# Side-chain replacements in a minibinder for a MIX23-like protein

The target is protein MIX23-like isoform X1 from Sycon ciliatum.

Target sequence: MSSSLASAASTGELDLKTFSVPCADFSEFKEAIKILRDVDDRIVYRLNTSIPTASFAKGVDTQARCKELHDTIREVSEARGVAIQRCISETKNHIAELQVQRKQMPDSQRFTHLLRQNQTKLRMMESELTVEEIVHARTMKAVHAARRTHTCAHT

Starting binder sequence: NDDDSLPMSPSQRKLLVKIQKNVFSILIPEGQKVELSDGEVVTFDEIIERLKSFKSLRKFVEFANDVLDNISQ

This is the structural model for those sequences.
């Protein structure tokens, strides 16, 4: 079903459409996502608070630049979502592996502890994906509003 | 402290450079220079070339935000 996507993920091609965020340590994962979200947030803030300049007055290229910006913000947000989904998949696979090992060694506190840690991490990553969907919708709405008002009015 | 920051892959850097270039093309009038927080004065082309050189996501975003904060009107 997704063998061609799995092949793309194992090569360098998927790197053009996704971020290489760390999945093993949730704190590093979340910090990477936070920094990437800040890219969008700061851009939208500046576009919404900018006063039209001489560039706006000369503004022949503004429509193309704003369309490309909108498409690029969408691409960044989509790549962020794919990166979160990849980390979720990797964590699910690790949980399945740990479940097999625990069945083989049912008295082992090590595998029970690792399984609990990874199940907690999975729930937190799934929560981050839900947040990402909300953030994406808000970002696209804000970019659309900026296109209507003054900074990108001629798109 | 680049070593302690989140590294960027080449594809991640390319995408982030693309978005910042588009933003700065809109916000920085042609020929206008930007004075950064440390007093350094940079042109649009210098900003883009520096963004392409970062290996750390954190340093990239810090520089991009410094430029954004210092674009004058």
């Amino acid at each position: 079903m997704s063998s061609s996507l799995a092949s793309a993920a194992s090569t360098g091609e998927l790197d053009l459409k996704t971020f290489s965020v760390p999945c093993a340590d949730f704190s590093e994962f979340k910090e990477a996502i936070k920094i990437l979200r800040d890219v969008d947030d700061r851009i939208v803030y500046r576009l919404n608070t900018s006063i039209p300049t001489a560039s706006f007055a000369k503004g022949v290229d503004t429509q193309a630049r704003c369309k490309e910006l909108h498409d690029t913000i969408r691409e960044v947000s989509e790549a962020r979502g794919v990166a979160i989904q990849r980390c979720i998949s990797e964590t699910k696979n690790h949980i399945a592996e740990l479940q097999v090992q625990r069945k083989q060694m049912p008295d082992s506190q090590r595998f029970t502890h690792l399984l609990r840690q990874n199940q907690t991490k999975l729930r937190m990553m799934e929560s981050e994906l839900t947040v990402e969907e909300i953030v994406h919708a808000r970002t696209m709405k804000a970019v659309h509003a900026a296109r209507r008002t003054h900074t990108c009015a001629h798109t | 402290n680049d070593d302690d920051s989140l590294p960027m892959s080449p594809s991640q850097r390319k995408l982030l450079v693309k978005i910042q270039k588009n933003v700065f093309s809109i916000l920085i009038p042609e020929g206008q220079k930007v004075e950064l927080s440390d007093g350094e004065v940079v042109t649009f082309d210098e900003i883009i070339e520096r963004l392409k050189s970062f290996k750390s996501l954190r340093k990239f975003v810090e520089f991009a935000n410094d430029v954004l904060d210092n674009i004058s009107q």

All structures and outcomes described here are computational predictions about the binding interface, not measurements.

## Variant 1: I19L

Ile19, in the binder's first helix, rests against the target's Ile43, Thr72 and Ile73. What happens when it becomes its isomer, leucine?

Prediction: The variant ranks better and becomes the working design. Leu19 touches the same residues, while target Val39 trades contact with binder Leu16 for binder Val61. Leucine branches farther from the backbone, which may suit both the helix and this largely nonpolar patch.

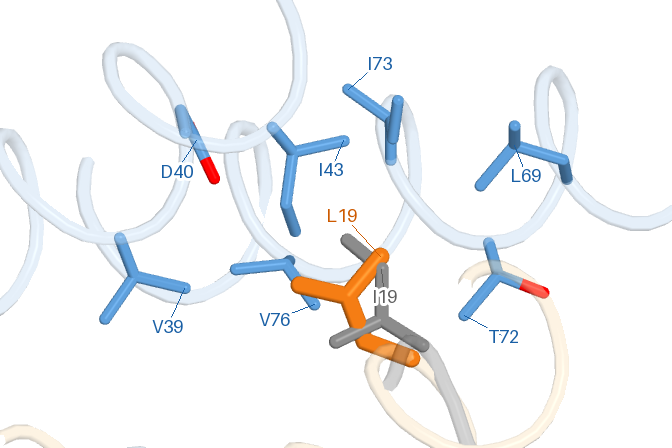
I19L among target Ile43, Thr72, Ile73 and Val76, with the old side chain gray, the new one orange and target residues blue. These views use one predicted model apiece and draw its polar contacts as dashes; the text counts only contacts that most of the models share.

## Variant 2: N65F

In the binder's third helix, Asn65 lies against target Arg42. How does a phenylalanine fare there?

Prediction: N65F is predicted to strengthen binding and is carried forward. Phe65 spans target Asp38, Val39 and Arg42, probably burying more nonpolar surface than asparagine can. Elsewhere, binder Pro7 and Gln12 gain hydrogen bonds to target Ser20, and binder Ile71 loses its backbone hydrogen bond to target Arg46.

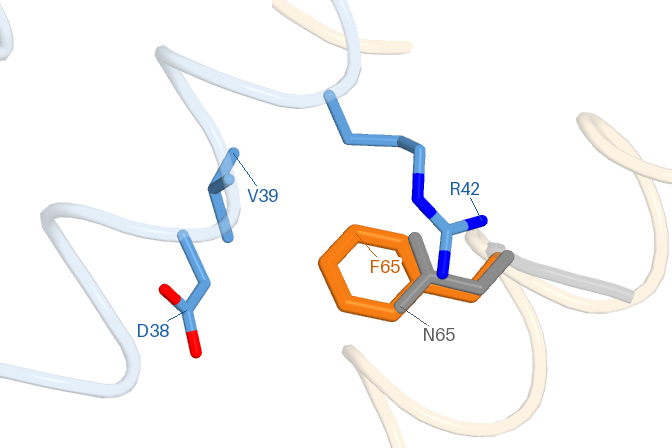
N65F beside target Asp38, Val39 and Arg42.

## Variant 3: Q20V and S25Y

In the first helix, binder Gln20 grazes target Val39 and Ile43, and the backbone of binder Ser25 hydrogen-bonds to target Arg65. What do valine and tyrosine, respectively, do here?

Prediction: The ranking hardly moves, and neither replacement is kept. Val20 has no consistent partner, while Tyr25 leans on target Val60 and Arg65. Binder Asn22 loses its hydrogen bond to target Thr72, and binder Ile26 leaves target Leu69, so gains and losses may cancel.

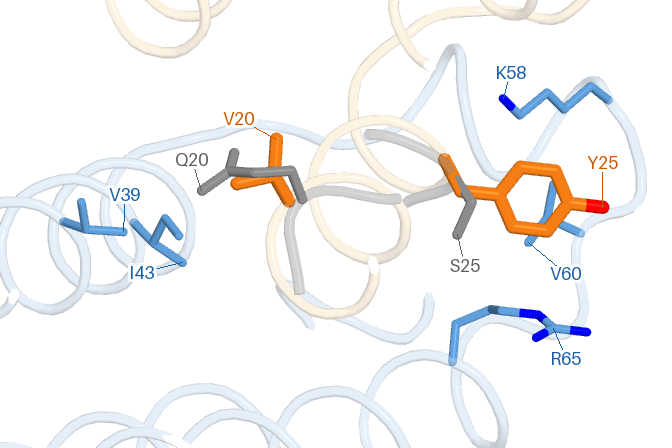
Q20V and S25Y with target Val39, Ile43, Val60 and Arg65.

## Variant 4: M8T and V61Y

Met8, in the binder's opening loop, brushes target Ser20, and Val61, in its third helix, meets target Ile35 and Val39. What if they become threonine and tyrosine?

Prediction: The calculation disfavors the pair, which is dropped. Both new residues keep the old partners. Despite added contacts elsewhere, some hydrogen bonding to target Ser20 disappears, as does the salt bridge from binder Lys18 to target Glu75. The bulky tyrosine may shift the binder, but neither replacement is tested alone.

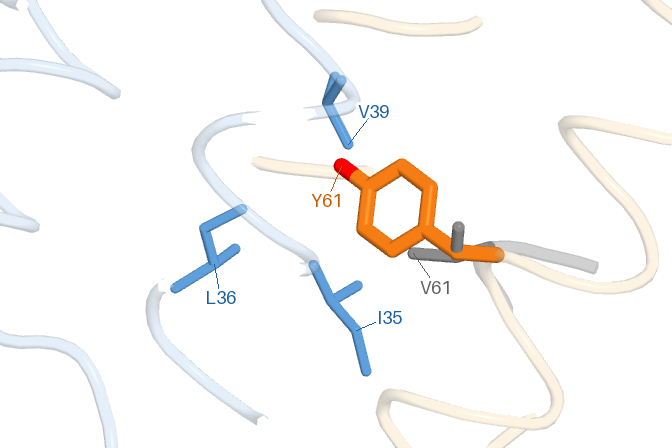
V61Y next to target Ile35, Leu36 and Val39.

## Variant 5: L6H

Leu6, also in the binder's opening loop, touches target Pro22 and Ala32. What is the effect of histidine?

Prediction: L6H is predicted to be harmless but brings no gain, so Leu6 stays. His6 contacts target Glu28, Glu31 and Ala32 and hydrogen-bonds to both glutamates. Such bonds compete with water and may only make up for the lost Pro22 contact.

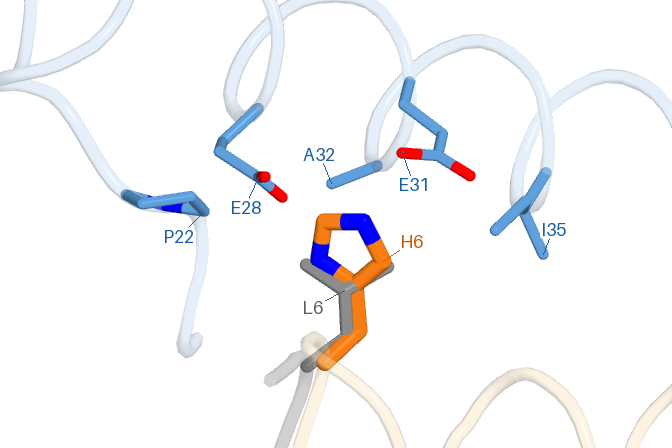
L6H near target Pro22, Glu28, Glu31 and Ala32.

## Variant 6: K18Y

Binder Lys18, in the first helix, lies along target Thr72 and forms a salt bridge with target Glu75. How does tyrosine compare?

Prediction: It ranks far worse, and Lys18 stays. The calculation cannot place this variant reliably on the target, so its contacts are unknown. Removing the positive charge and crowding the site with a rigid ring are both plausible causes.

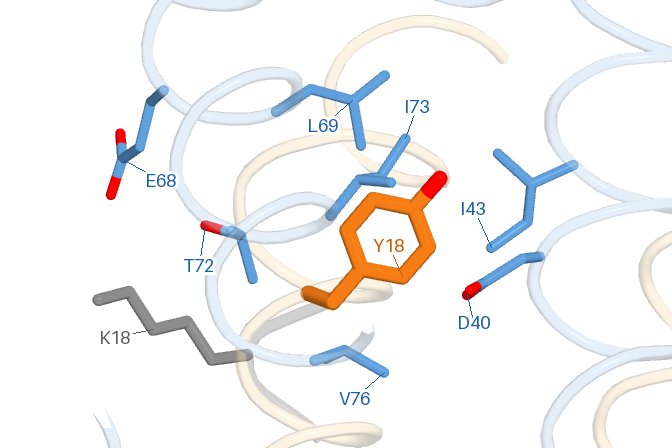
K18Y, laid onto the working design's pose, near target Glu68, Leu69, Thr72 and Val76.

## Variant 7: P10K

Pro10, near the start of the binder's first helix, makes no lasting contact with the target. What follows from making it lysine?

Prediction: The variant comes out level with the working design and is not adopted. Lys10 finds no steady partner either, which probably explains why so different a side chain matters so little.

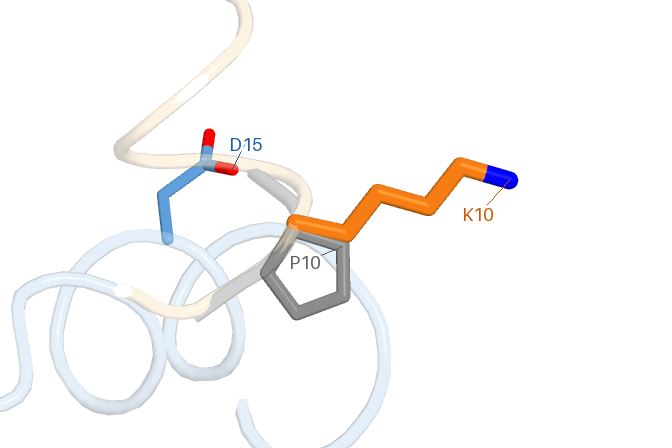
P10K with target Asp15.

## Variant 8: L6Y

The binder's loop residue Leu6 sits against target Pro22 and Ala32. What happens with tyrosine in its place?

Prediction: The calculation shows no clear preference, and Leu6 remains. Tyr6 keeps those partners and adds target Glu28, Glu31 and Ile35, hydrogen-bonding to Glu31 and the Glu28 backbone. Binder Gln12 loses a hydrogen bond to target Ser20. As with histidine, extra polar contacts here seem to bring little net benefit.

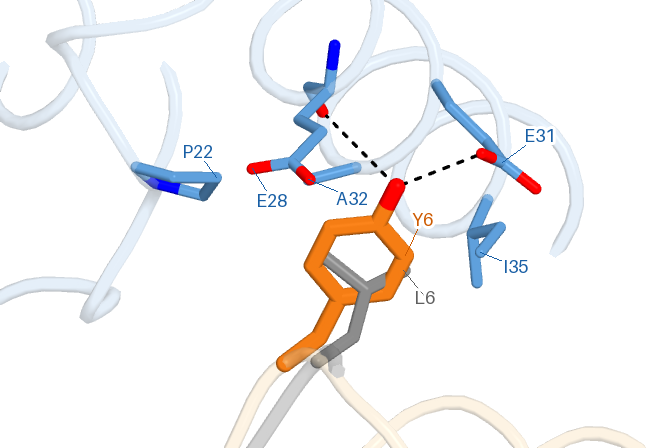
L6Y among target Pro22, Glu28, Glu31, Ala32 and Ile35.

## Variant 9: R58L

From the third helix, binder Arg58 forms a salt bridge with target Glu31. How does the design respond to leucine here?

Prediction: R58L is predicted to weaken binding and is discarded. Leu58 touches target Ile35 but cannot pair with the glutamate, and binder Pro7 and Gln12 lose their hydrogen bonds to target Ser20. The nonpolar contact apparently does not repay these losses.

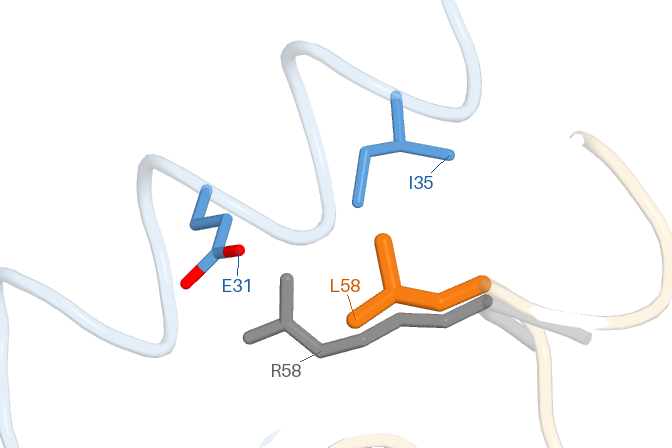
R58L beside target Glu31 and Ile35.

## Variant 10: M8S

Binder Met8 makes only glancing contact with target Ser20. What does serine do at this loop position?

Prediction: The variant comes out behind, so Met8 is retained. Ser8 has no regular partner. The backbone hydrogen bond from binder Pro7 to target Ser20 goes, although that from binder Ile71 to target Arg46 returns. The Pro7 bond also vanishes in the variant containing M8T, so methionine may help position the loop.

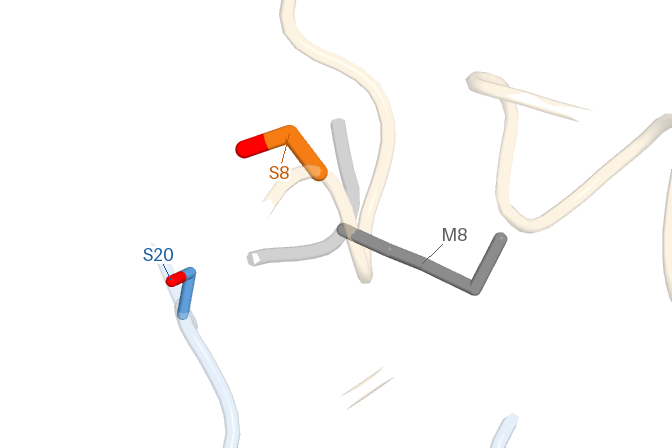
M8S with target Ser20.

## Variant 11: L68K

Leu68, late in the binder's third helix, rests on target Arg42, and its backbone hydrogen-bonds to target Arg46. What if it becomes lysine?

Prediction: L68K is predicted to be very harmful and is not kept. Lys68 retains the backbone bond but leaves Arg42. Binder Gln12 also loses its hydrogen bonds to target Ser20, and binder Val23 parts from target Leu69. The nearby arginines probably repel the added positive charge.

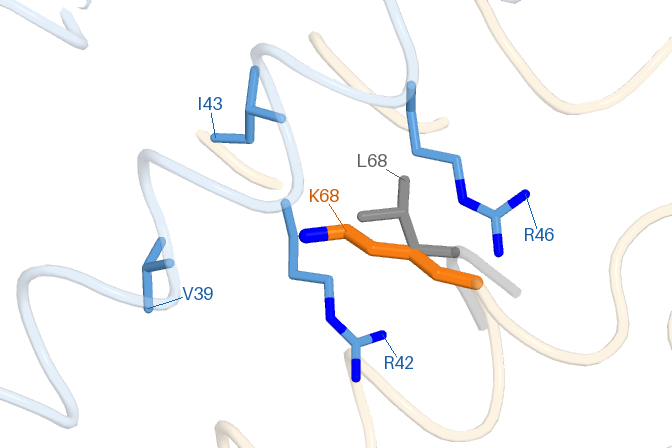
L68K near target Val39, Arg42, Ile43 and Arg46.

## Variant 12: K18S and L57I

Binder Lys18 touches target Thr72 and pairs with Glu75, while binder Leu57, in the third helix, meets target Ile35 and Leu36. How do serine at 18 and isoleucine at 57 fare together?

Prediction: The calculation strongly disfavors them, and the working design stands. Ser18 scarcely reaches Thr72, Ile57 contacts target Phe19 and Leu36, and the hydrogen bonds from binder Pro7 and Gln12 to target Ser20 disappear. Loss of the salt bridge would fit the K18Y result, though L57I may contribute.

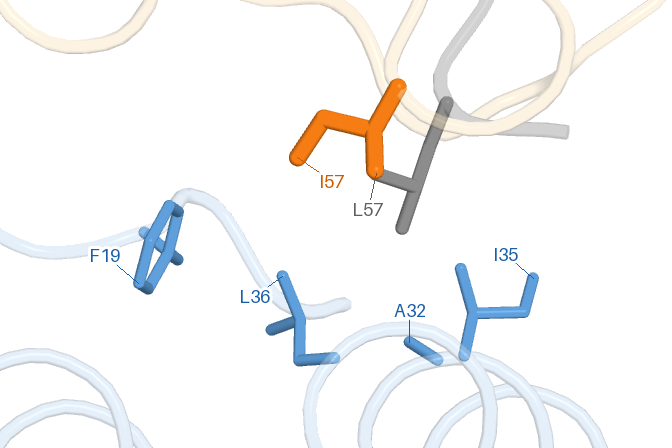
L57I among target Phe19, Ala32, Ile35 and Leu36.

## Variant 13: Q12M and E62K

Gln12, in the binder's first helix, touches target Phe19 and hydrogen-bonds to Ser20, whereas Glu62, in its third helix, has no stable target contact. What comes of methionine at 12 and lysine at 62?

Prediction: The pair comes out ahead, and both replacements enter the working design. Met12 gives up the hydrogen bonds and nestles against target Phe19, Ser20 and Leu36, while Lys62 remains without a partner. Better nonpolar packing is a plausible reason, but an effect of the charge reversal cannot be excluded.

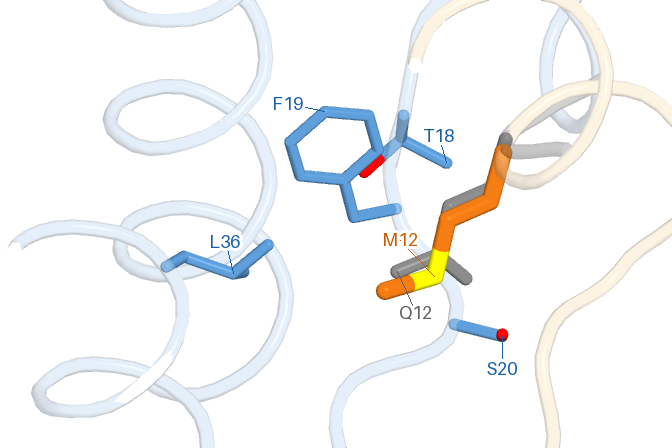
Q12M with target Thr18, Phe19, Ser20 and Leu36.

## Variant 14: M12V

Binder Met12 now reaches target Phe19, Ser20 and Leu36. How does valine, also nonpolar, compare?

Prediction: M12V ranks worse, so methionine stays. Val12 touches only Phe19, and the backbone hydrogen bonds from binder Pro7 and Ser9 to target Ser20 are lost. This site seems to reward reach as well as nonpolar character.

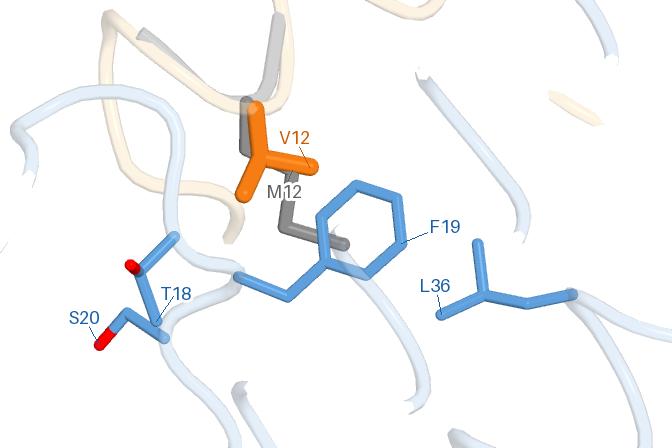
M12V with target Thr18, Phe19, Ser20 and Leu36.

## Variant 15: Q20L and V23A

Along the first helix, binder Gln20 skims target Val39 and Ile43, and binder Val23 contacts target Ile43 and Leu69. What happens when they become leucine and alanine?

Prediction: The variant ranks about the same and is set aside. Leu20 meets Ile43, and Ala23 keeps valine's partners. Binder Leu27 gains packing against target Arg46 as binder Leu68 loses it, and binder Pro7 loses its bond to target Ser20. Leucine may compensate for the smaller alanine, or each may matter little.

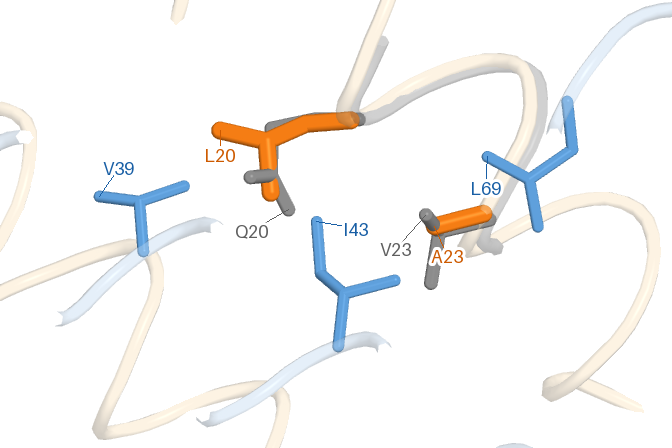
Q20L and V23A beside target Val39, Ile43 and Leu69.

## Variant 16: N22A

Asn22, in the binder's first helix, touches target Leu69 and hydrogen-bonds to target Thr72. What is the effect of alanine?

Prediction: N22A is predicted to be neutral and is not carried forward. Ala22 keeps the Leu69 contact without the hydrogen bond. That bond may be worth little, or alanine's preference for helices may offset its loss.

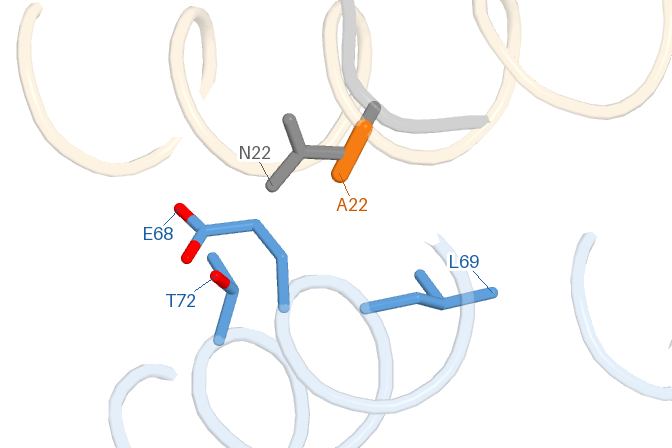
N22A near target Glu68, Leu69 and Thr72.

## The final design

The best design carries Q12M, I19L, E62K and N65F. It ranks far better than the starting binder, and its interface is predicted with confidence.

Final binder sequence: NDDDSLPMSPSMRKLLVKLQKNVFSILIPEGQKVELSDGEVVTFDEIIERLKSFKSLRKFVKFAFDVLDNISQ

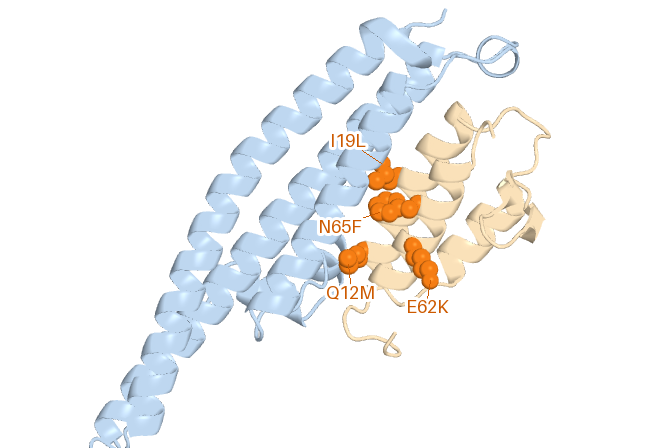
The whole final complex, with the target pale blue, the binder pale orange and the side chains that differ from the start as orange spheres.

## What this target wants from a binder

The predictions favor a nonpolar face built from the binder's first and third helices. Leucine is preferred to isoleucine at binder position 19, against target Ile43, Thr72, Ile73 and Val76, and phenylalanine to asparagine at 65, across target Asp38, Val39 and Arg42. At 12, a long methionine reaching target Phe19 and Leu36 outranks valine. Binder Leu15, Leu16, Val23, Ile26, Leu57 and Val61 complete the modelled face.

Around it, the predictions favor complementary charges: binder Lys18 with target Glu75, and binder Arg58 with target Glu31. Binder Asp69 also pairs with target Arg42, though no variant tests it. Met8 appears worth keeping, perhaps because it supports the binder loop beside target Ser20.

The calculations argue against removing the positive charge at binder position 18 or 58, shortening Met8 or Met12, or exchanging Leu68 for lysine beside the target's arginines. The replacements tried at binder positions 6, 10, 20, 22, 23 and 25, some only in pairs, leave the ranking about the same, so added contacts alone do not ensure stronger predicted binding.